# A nanobody against a tail protein from Candidatus Desulfatibia profunda

A phenylalanine, flanked along its strand by a leucine and a second phenylalanine, marks the binding site on this tail protein from Candidatus Desulfatibia profunda. The site also takes in a neighbouring loop and a more polar strand bearing two arginines.

Target sequence, possibly a single domain: MVDYGLKIFDASGSITLDVADKISRLRYSNEVAAGVSSNTTLSDIDGLSSVEISVAIENTVAGSKCSHLFTRSGTIVTWTSQDGVTYNPADSLLFLFLYT

Starting nanobody: QVQLQESGGGLVQAGGSLRLSCAASGNISNIVELGWYRQAPGKERELVASILSSYLPLYADSVKGRFTISRDNAKNTVYLQMNSLKPEDTAVYYCAASLQDYSPSSGEFKPLEYYWGQGTQVTVSS

Here is the predicted structure of the unmutated complex.
């Protein structure tokens, strides 16, 4: 058993990926706009384990920002723009990494 | 096709520093990750550091705080500044680029394709 993890660092712009290299890889990357929610299918990830990462991008809208919720159900990955009482939606970078 | 040219490896004493560089050329518009992997004898190739989406650095936990990745966008070149080197950092270091292409026939984004440099040896003596 190999433990895998990904640590996300906020405004400093650093992401730490703690993986055993042989079974973790980037599978999907996208840049998605604030206020826009959608999904896509990645049929080849069926049965594989993944980590879904969403990172807010600085944009022109003032205030606290919230990145998209990036989730997976089977082979469908979905990003949902977040808008709350104390947060504005953000443009987001999406990353999906695979591992077993 | 993407071509990757590495330089900067060598032999260094523990505690020392090296700076690696990698210039990318060719059809580089679809690159979603550009950075460095390493492979020690008898081990699998592992991520060291990369730049995601042109500006977001990603580090393996084992090198965080010691290594710094940076990118010169005008030259499509990434640099790996390696400080406080340890014998366990000894490996062949490979520049790597991953590309994401859409498949019209499947209607899905294809698995990412990795392009690799030839590798540069880094040896850290105790």

Numbering runs sequentially along each chain, without an antibody scheme. All structures and changes in binding described here are computed, and none is measured.

Initially, the binder's CDR2 covers target F95, L93 and F97 and pairs its backbone with target I15 and L17. CDR3 follows target L26 to S29. At each step, a script applies three replacements to the best design so far, so their individual effects are hard to separate.

## Step 1: L56I+Q100K+E113N

L56I+Q100K+E113N scores far below the starting design. Binder L56 lies against target I15, V55 and F95, while Q100 hydrogen-bonds to the backbone of target S29; E113 has no lasting partner. The variant cannot be placed reliably, so any harm from isoleucine's branching or the lost amide is conjecture.

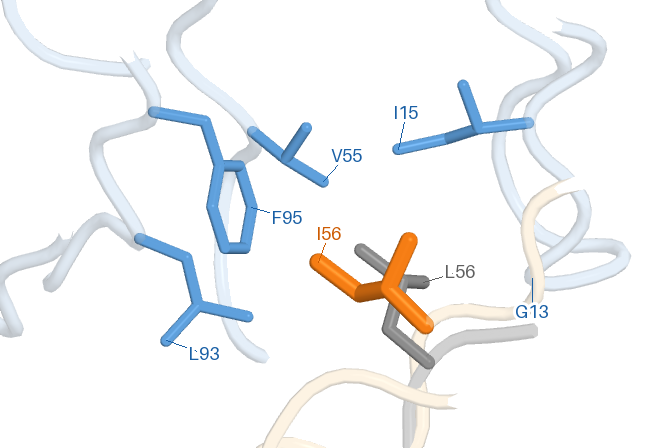
L56I overlaid on the earlier pose near target I15, V55 and F95, with the old side chain gray, the new one orange and target residues blue. Each close-up shows one of several predicted models, with close polar atoms joined by dashes; the text counts only contacts that most of the models share.

## Step 2: L58W+Y59H+E108D

L58W+Y59H+E108D is predicted to be strongly deleterious, and its pose is uncertain. Tryptophan may be too large for the space binder L58 fills between target I15, L17 and F97. Y59 supplies the adjacent backbone pairing, and a shorter aspartate at 108 may miss glutamate's hydrogen bonds to target S43.

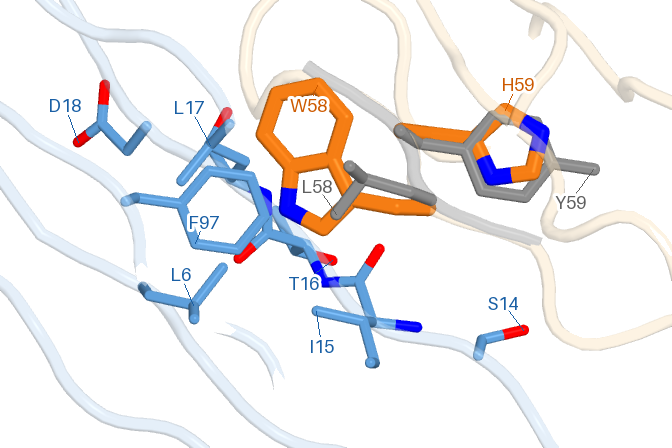
L58W and Y59H overlaid on the earlier pose near target I15, L17 and F97.

## Step 3: Y55G+F109A+Y114H

With Y55G+F109A+Y114H, the design falls far below the start and has no dependable placement. Binder Y55 rests on target L93 and F109 on target Y28, so removing both rings probably sacrifices nonpolar contact. Y114 only grazes target R25 and L26 at this stage.

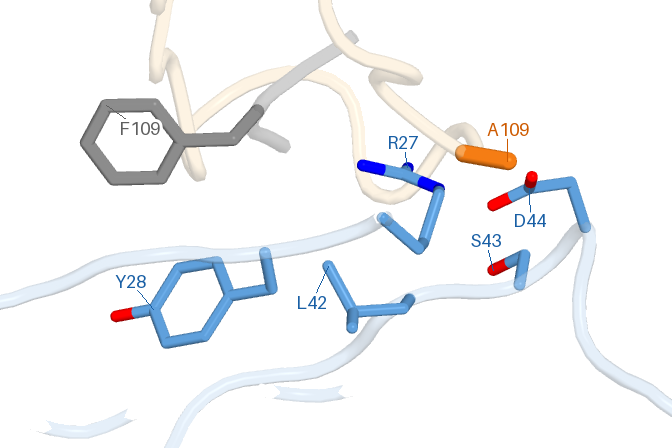
F109A overlaid on the earlier pose near target R27 and Y28.

## Step 4: L56N+S98V+P111E

L56N+S98V+P111E also scores far below the start. Asparagine brings a polar amide to the hydrophobic patch around target V55 and F95, where it may lack partners. Binder P111 had leaned on target R27, and S98 had brushed target L26. The new arrangement is unresolved.

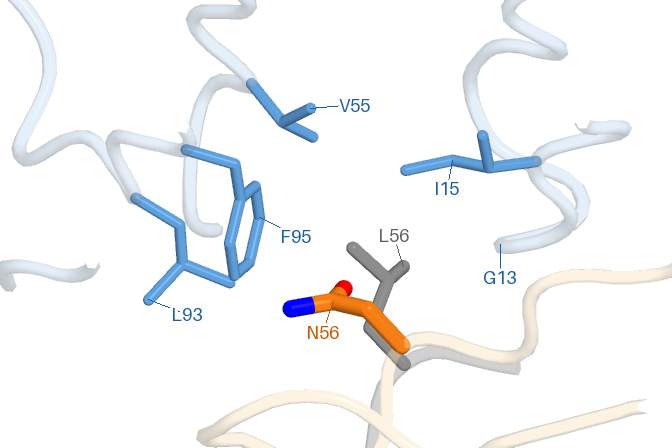
L56N overlaid on the earlier pose near target I15, V55 and F95.

## Step 5: Y59G+S98D+P111K

The prediction for Y59G+S98D+P111K is strongly deleterious, with no clear pose. Flexible glycine could loosen the binder segment paired with target I15 and L17. The other replacements put charges near target L26 and R27.

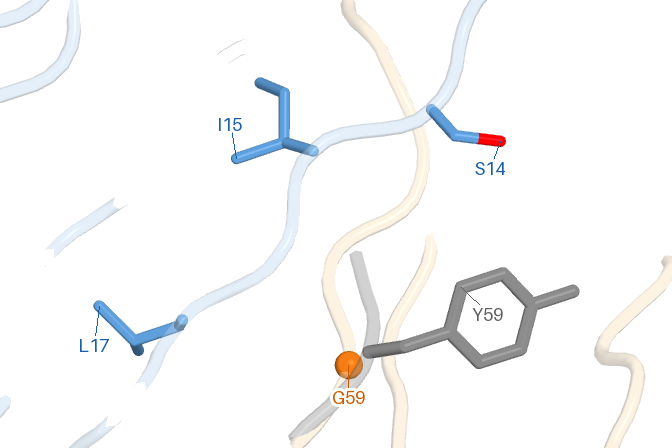
Y59G overlaid on the earlier pose near target S14, I15 and L17.

## Step 6: S53Y+L58I+P111R

S53Y+L58I+P111R scores above the start and becomes the best design so far. Where serine reached only target L93, binder Y53 also covers target F95 and hydrogen-bonds to target S29. A ring with a polar tip plausibly suits this border between nonpolar and polar surface.

Binder I58 keeps leucine's partners, while R111 gives up proline's contact with target R27. In the framework, Y37 now meets target S24 and R25, and L47 pairs with the backbone of target I23, although binder V32 leaves target S29. All three replacements are carried forward.

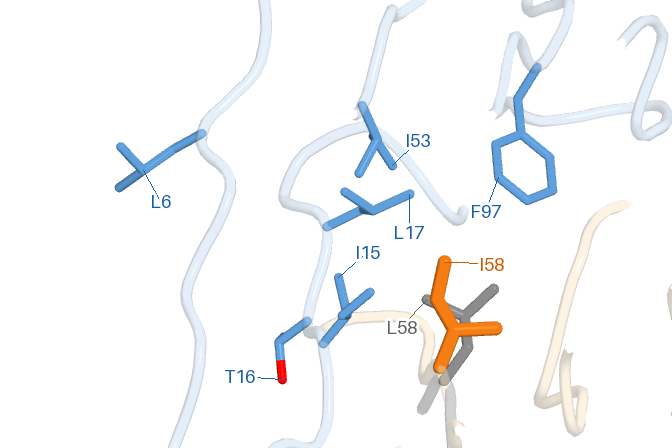
L58I beside target I15, L17 and F97.

## Step 7: Y55F+Y59W+E108K

Y55F+Y59W+E108K is predicted to be deleterious. Binder W59 loses tyrosine's contact with target S14 and the backbone bonds to target I15 and L17, suggesting that the larger ring disturbs the pairing. Position 55 skims target L93 with either ring, and position 108 loses only a faint contact with target R27.

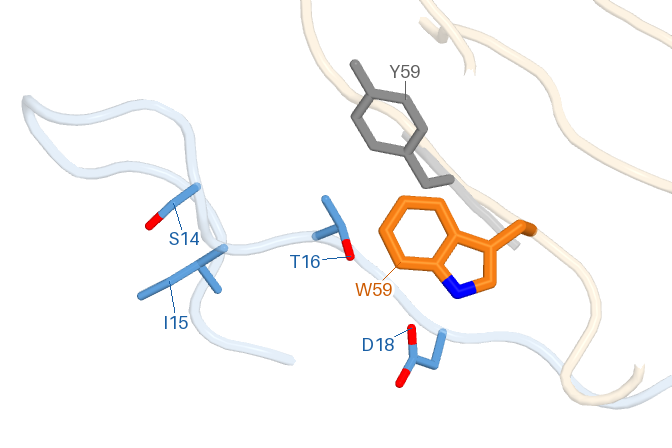
Y59W beside target S14, I15 and D18.

## Step 8: Y55H+I58V+L112R

Y55H+I58V+L112R lands far below the best design so far, without a trustworthy pose. Binder L112 lies along target L26, R27 and Y28, where an arginine could be repelled by R27. Valine may underfill the space at 58, and histidine alters a marginal contact with target L93.

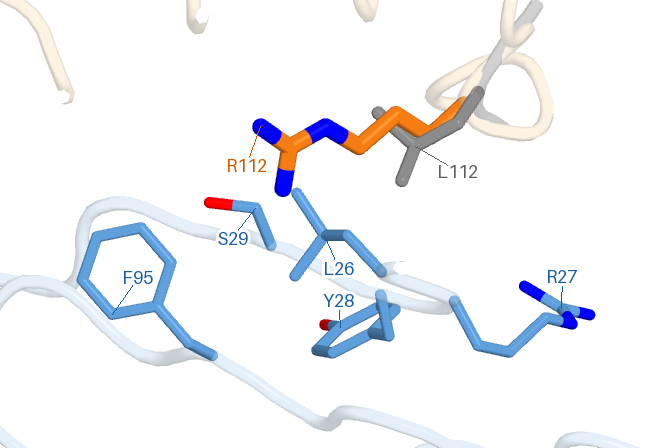
L112R overlaid on the earlier pose near target L26, R27 and Y28.

## Step 9: Y53R+L56E+I58Y

Y53R+L56E+I58Y is predicted to be strongly deleterious. It places two charges by target F95 and a bulky ring where binder I58 meets target I15, L17 and F97. Burying charge is generally costly, but the complex is too uncertain to confirm that explanation.

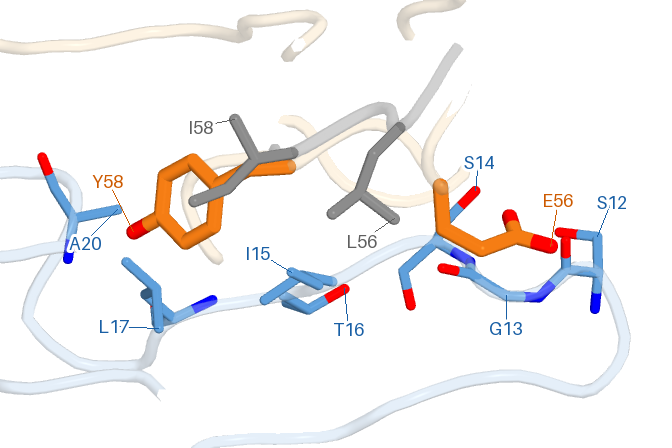
I58Y and L56E overlaid on the earlier pose near target S14, I15 and L17.

## Step 10: L56F+Y59V+S98V

L56F+Y59V+S98V scores far below the best design so far and yields no settled pose. Position 56 stays hydrophobic, so leucine's shape may matter against target V55 and F95. However, the binder also loses the Y59 ring beside target S14 and gains a valine near target L26.

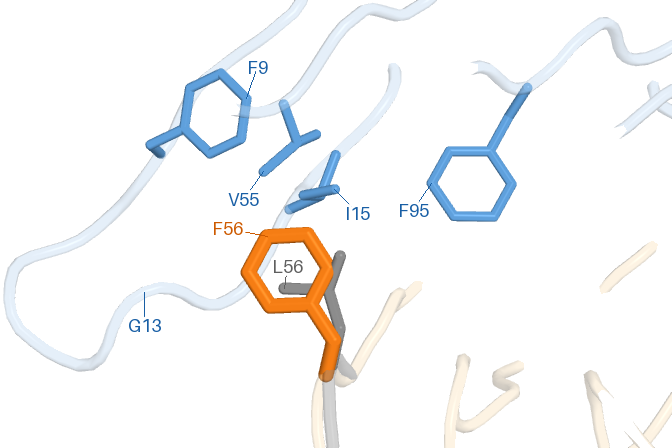
L56F overlaid on the earlier pose near target I15, V55 and F95.

## Step 11: S54G+P57K+F109K

S54G+P57K+F109K is predicted to be strongly beneficial and is carried forward as the best design so far. The contacts do little to explain why. Binder K57 keeps proline's contact with target S14 and its backbone bond to target I15, K109 meets target N30 as phenylalanine did, and position 54 remains without a steady partner.

Binder Y55 settles against target L93, while L56 leaves target I15 and E33 leaves target L26. Adding glycine and removing proline may let CDR2 relax, and lysine may suit the polar surroundings of 109.

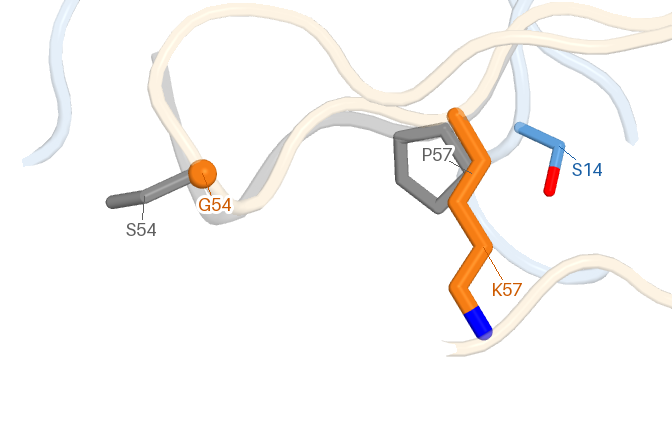
P57K and S54G with target S14.

## Step 12: Y53F+Y59F+S98G

Y53F+Y59F+S98G scores far below the new best design. Binder F53 still covers target L93 and F95 but lacks the hydroxyl to bond with target S29. F59 shifts from target S14 and I15 to T16, and binder K57 now pairs with target L17, suggesting that the segment slips. G98 drops a light contact with target L26.

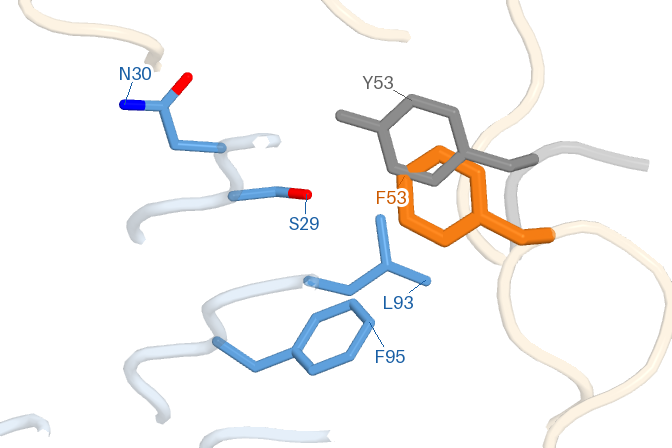
Y53F beside target S29, L93 and F95.

## Step 13: Y53Q+K110W+L112E

For Y53Q+K110W+L112E, the predicted effect is strongly deleterious. Binder Q53 retains target L93 and F95 but loses target S29. W110 lacks lysine's backbone hydrogen bond to target R27, and E112 abandons leucine's contacts with target L26 to Y28. Both loops thus seem to release the same strand.

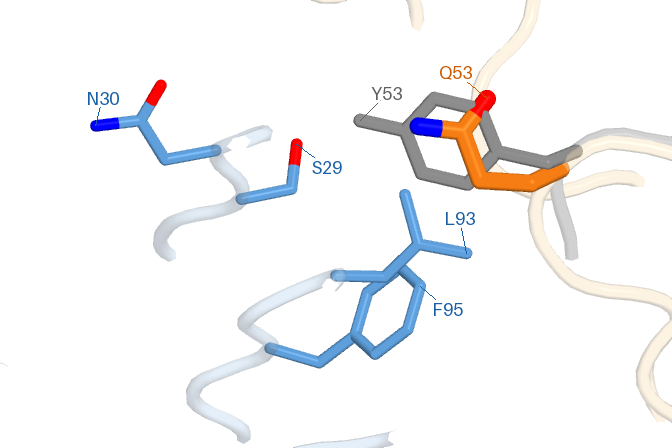
Y53Q beside target S29, L93 and F95.

## Step 14: Q100K+K109F+K110G

Q100K+K109F+K110G scores below the best design so far. The hydrogen bonds from binder positions 100 and 110 to target S29 and R27 disappear, and F109 trades target N30 for a glancing touch on Y28. Like charges also approach, possibly at a cost: binder R111 nears target R27, and binder E108 nears target D44.

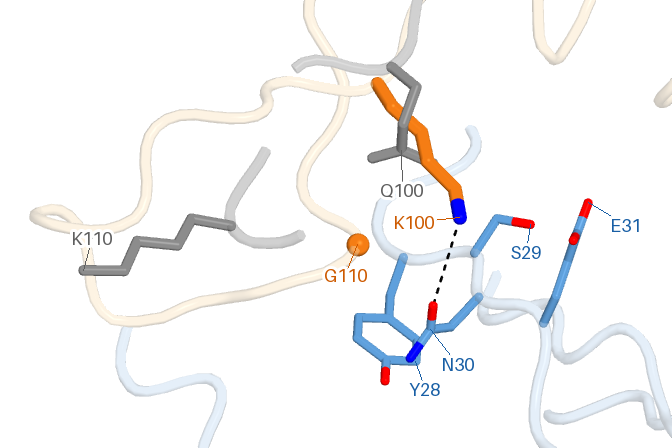
K110G and Q100K near target Y28, S29 and N30, with the old binder overlaid on the new pose.

## Step 15: S98G+Q100K+K110G

S98G+Q100K+K110G is likewise predicted to be deleterious, even with K109 retained. Binder K100 hydrogen-bonds to target N30 instead of S29, G110 bonds to the backbone of target S29 instead of R27, and G98 leaves target L26. The substitute bonds apparently do not compensate, and CDR2 shifts too, with I58 losing target I15.

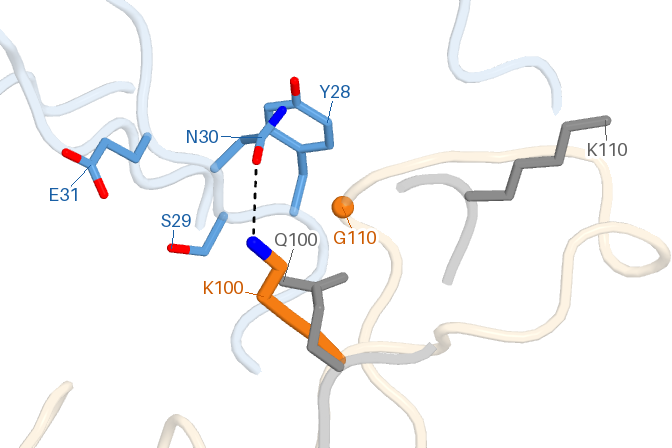
K110G and Q100K near target S29, N30 and E31, with the old binder overlaid on the new pose.

## Step 16: Y55M+K109H+Y114I

Y55M+K109H+Y114I comes in below the best design so far. Binder M55 loses target L93, and H109 loses target N30. Y114 had come to lie on target R25 and L26, hydrogen-bonding to the latter's backbone; isoleucine, with no polar group, keeps only R25. These losses seem to outweigh the contacts regained by binder E33 and L56.

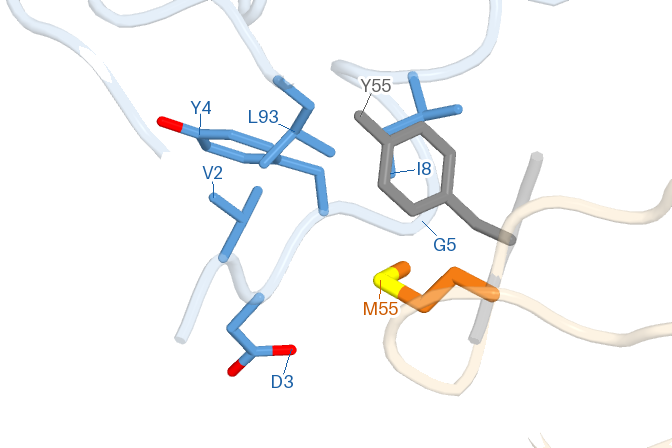
Y55M with target Y4, I8 and L93.

## Step 17: E33R+L56I+Y114R

E33R+L56I+Y114R is predicted to be strongly deleterious, leaving the pose in doubt. Both new arginines replace residues that touch target L26, which sits between the positive R25 and R27, so repulsion is plausible. Isoleucine again reshapes the binder's contact with target V55 and F95.

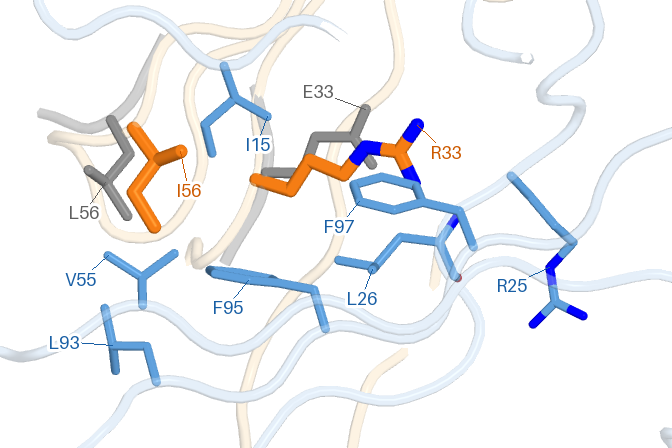
L56I and E33R overlaid on the earlier pose near target R25, L26, V55 and F95.

## Step 18: Y53R+S98G+K109F

Y53R+S98G+K109F scores far below the best design so far. Binder R53 keeps the hydrogen bond to target S29 and contact with target L93 and F95, so that bond alone does not secure a good score. F109 moves from target N30 to Y28, and G98 leaves target L26. Binder R111 gains a salt bridge to target D44 but, as in step 14, approaches target R27.

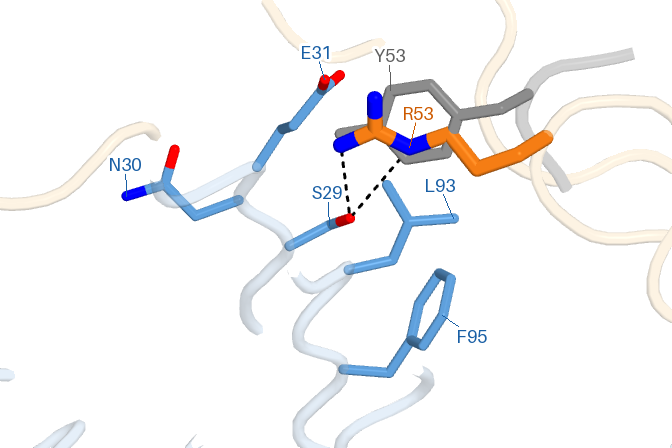
Y53R beside target S29, L93 and F95.

## The resulting design

The best design overall comes from step 11 and carries S53Y+S54G+P57K+L58I+F109K+P111R. It scores far above the start, with a confidently predicted interface.

Final nanobody: QVQLQESGGGLVQAGGSLRLSCAASGNISNIVELGWYRQAPGKERELVASILYGYLKIYADSVKGRFTISRDNAKNTVYLQMNSLKPEDTAVYYCAASLQDYSPSSGEKKRLEYYWGQGTQVTVSS

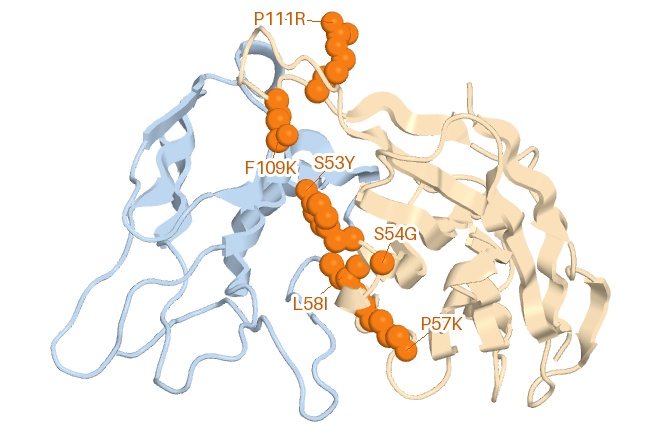
The final complex, with the target pale blue, the binder pale orange and side chains that differ from the start as orange spheres.

## What the target asks of a binder

Since no replacement is tested alone, these preferences are inferences. The predictions favor a CDR2 that covers target L93, F95 and F97, using leucines at 52 and 56, isoleucine or leucine at 58, and tyrosine at 55. Tyrosine at 53 joins this patch to target S29. Binder K57 and Y59 pair their backbones with target I15, and every variant replacing Y59 scores lower.

In CDR3, the predictions favor Q100 and K110 for hydrogen bonds to target S29 and R27, K109 beside target N30, and L112 and Y114 along target R25 to Y28. Framework residues extend the interface to target D21 and I23 to R25.

They disfavor charge against the hydrophobic patch, large rings at 56 and 58, arginine at 33, 112 or 114 near the target's arginines, and glycine at 98 or 110. Preserving size and hydrophobicity is no guarantee: both variants with isoleucine at 56 are predicted to bind far less well.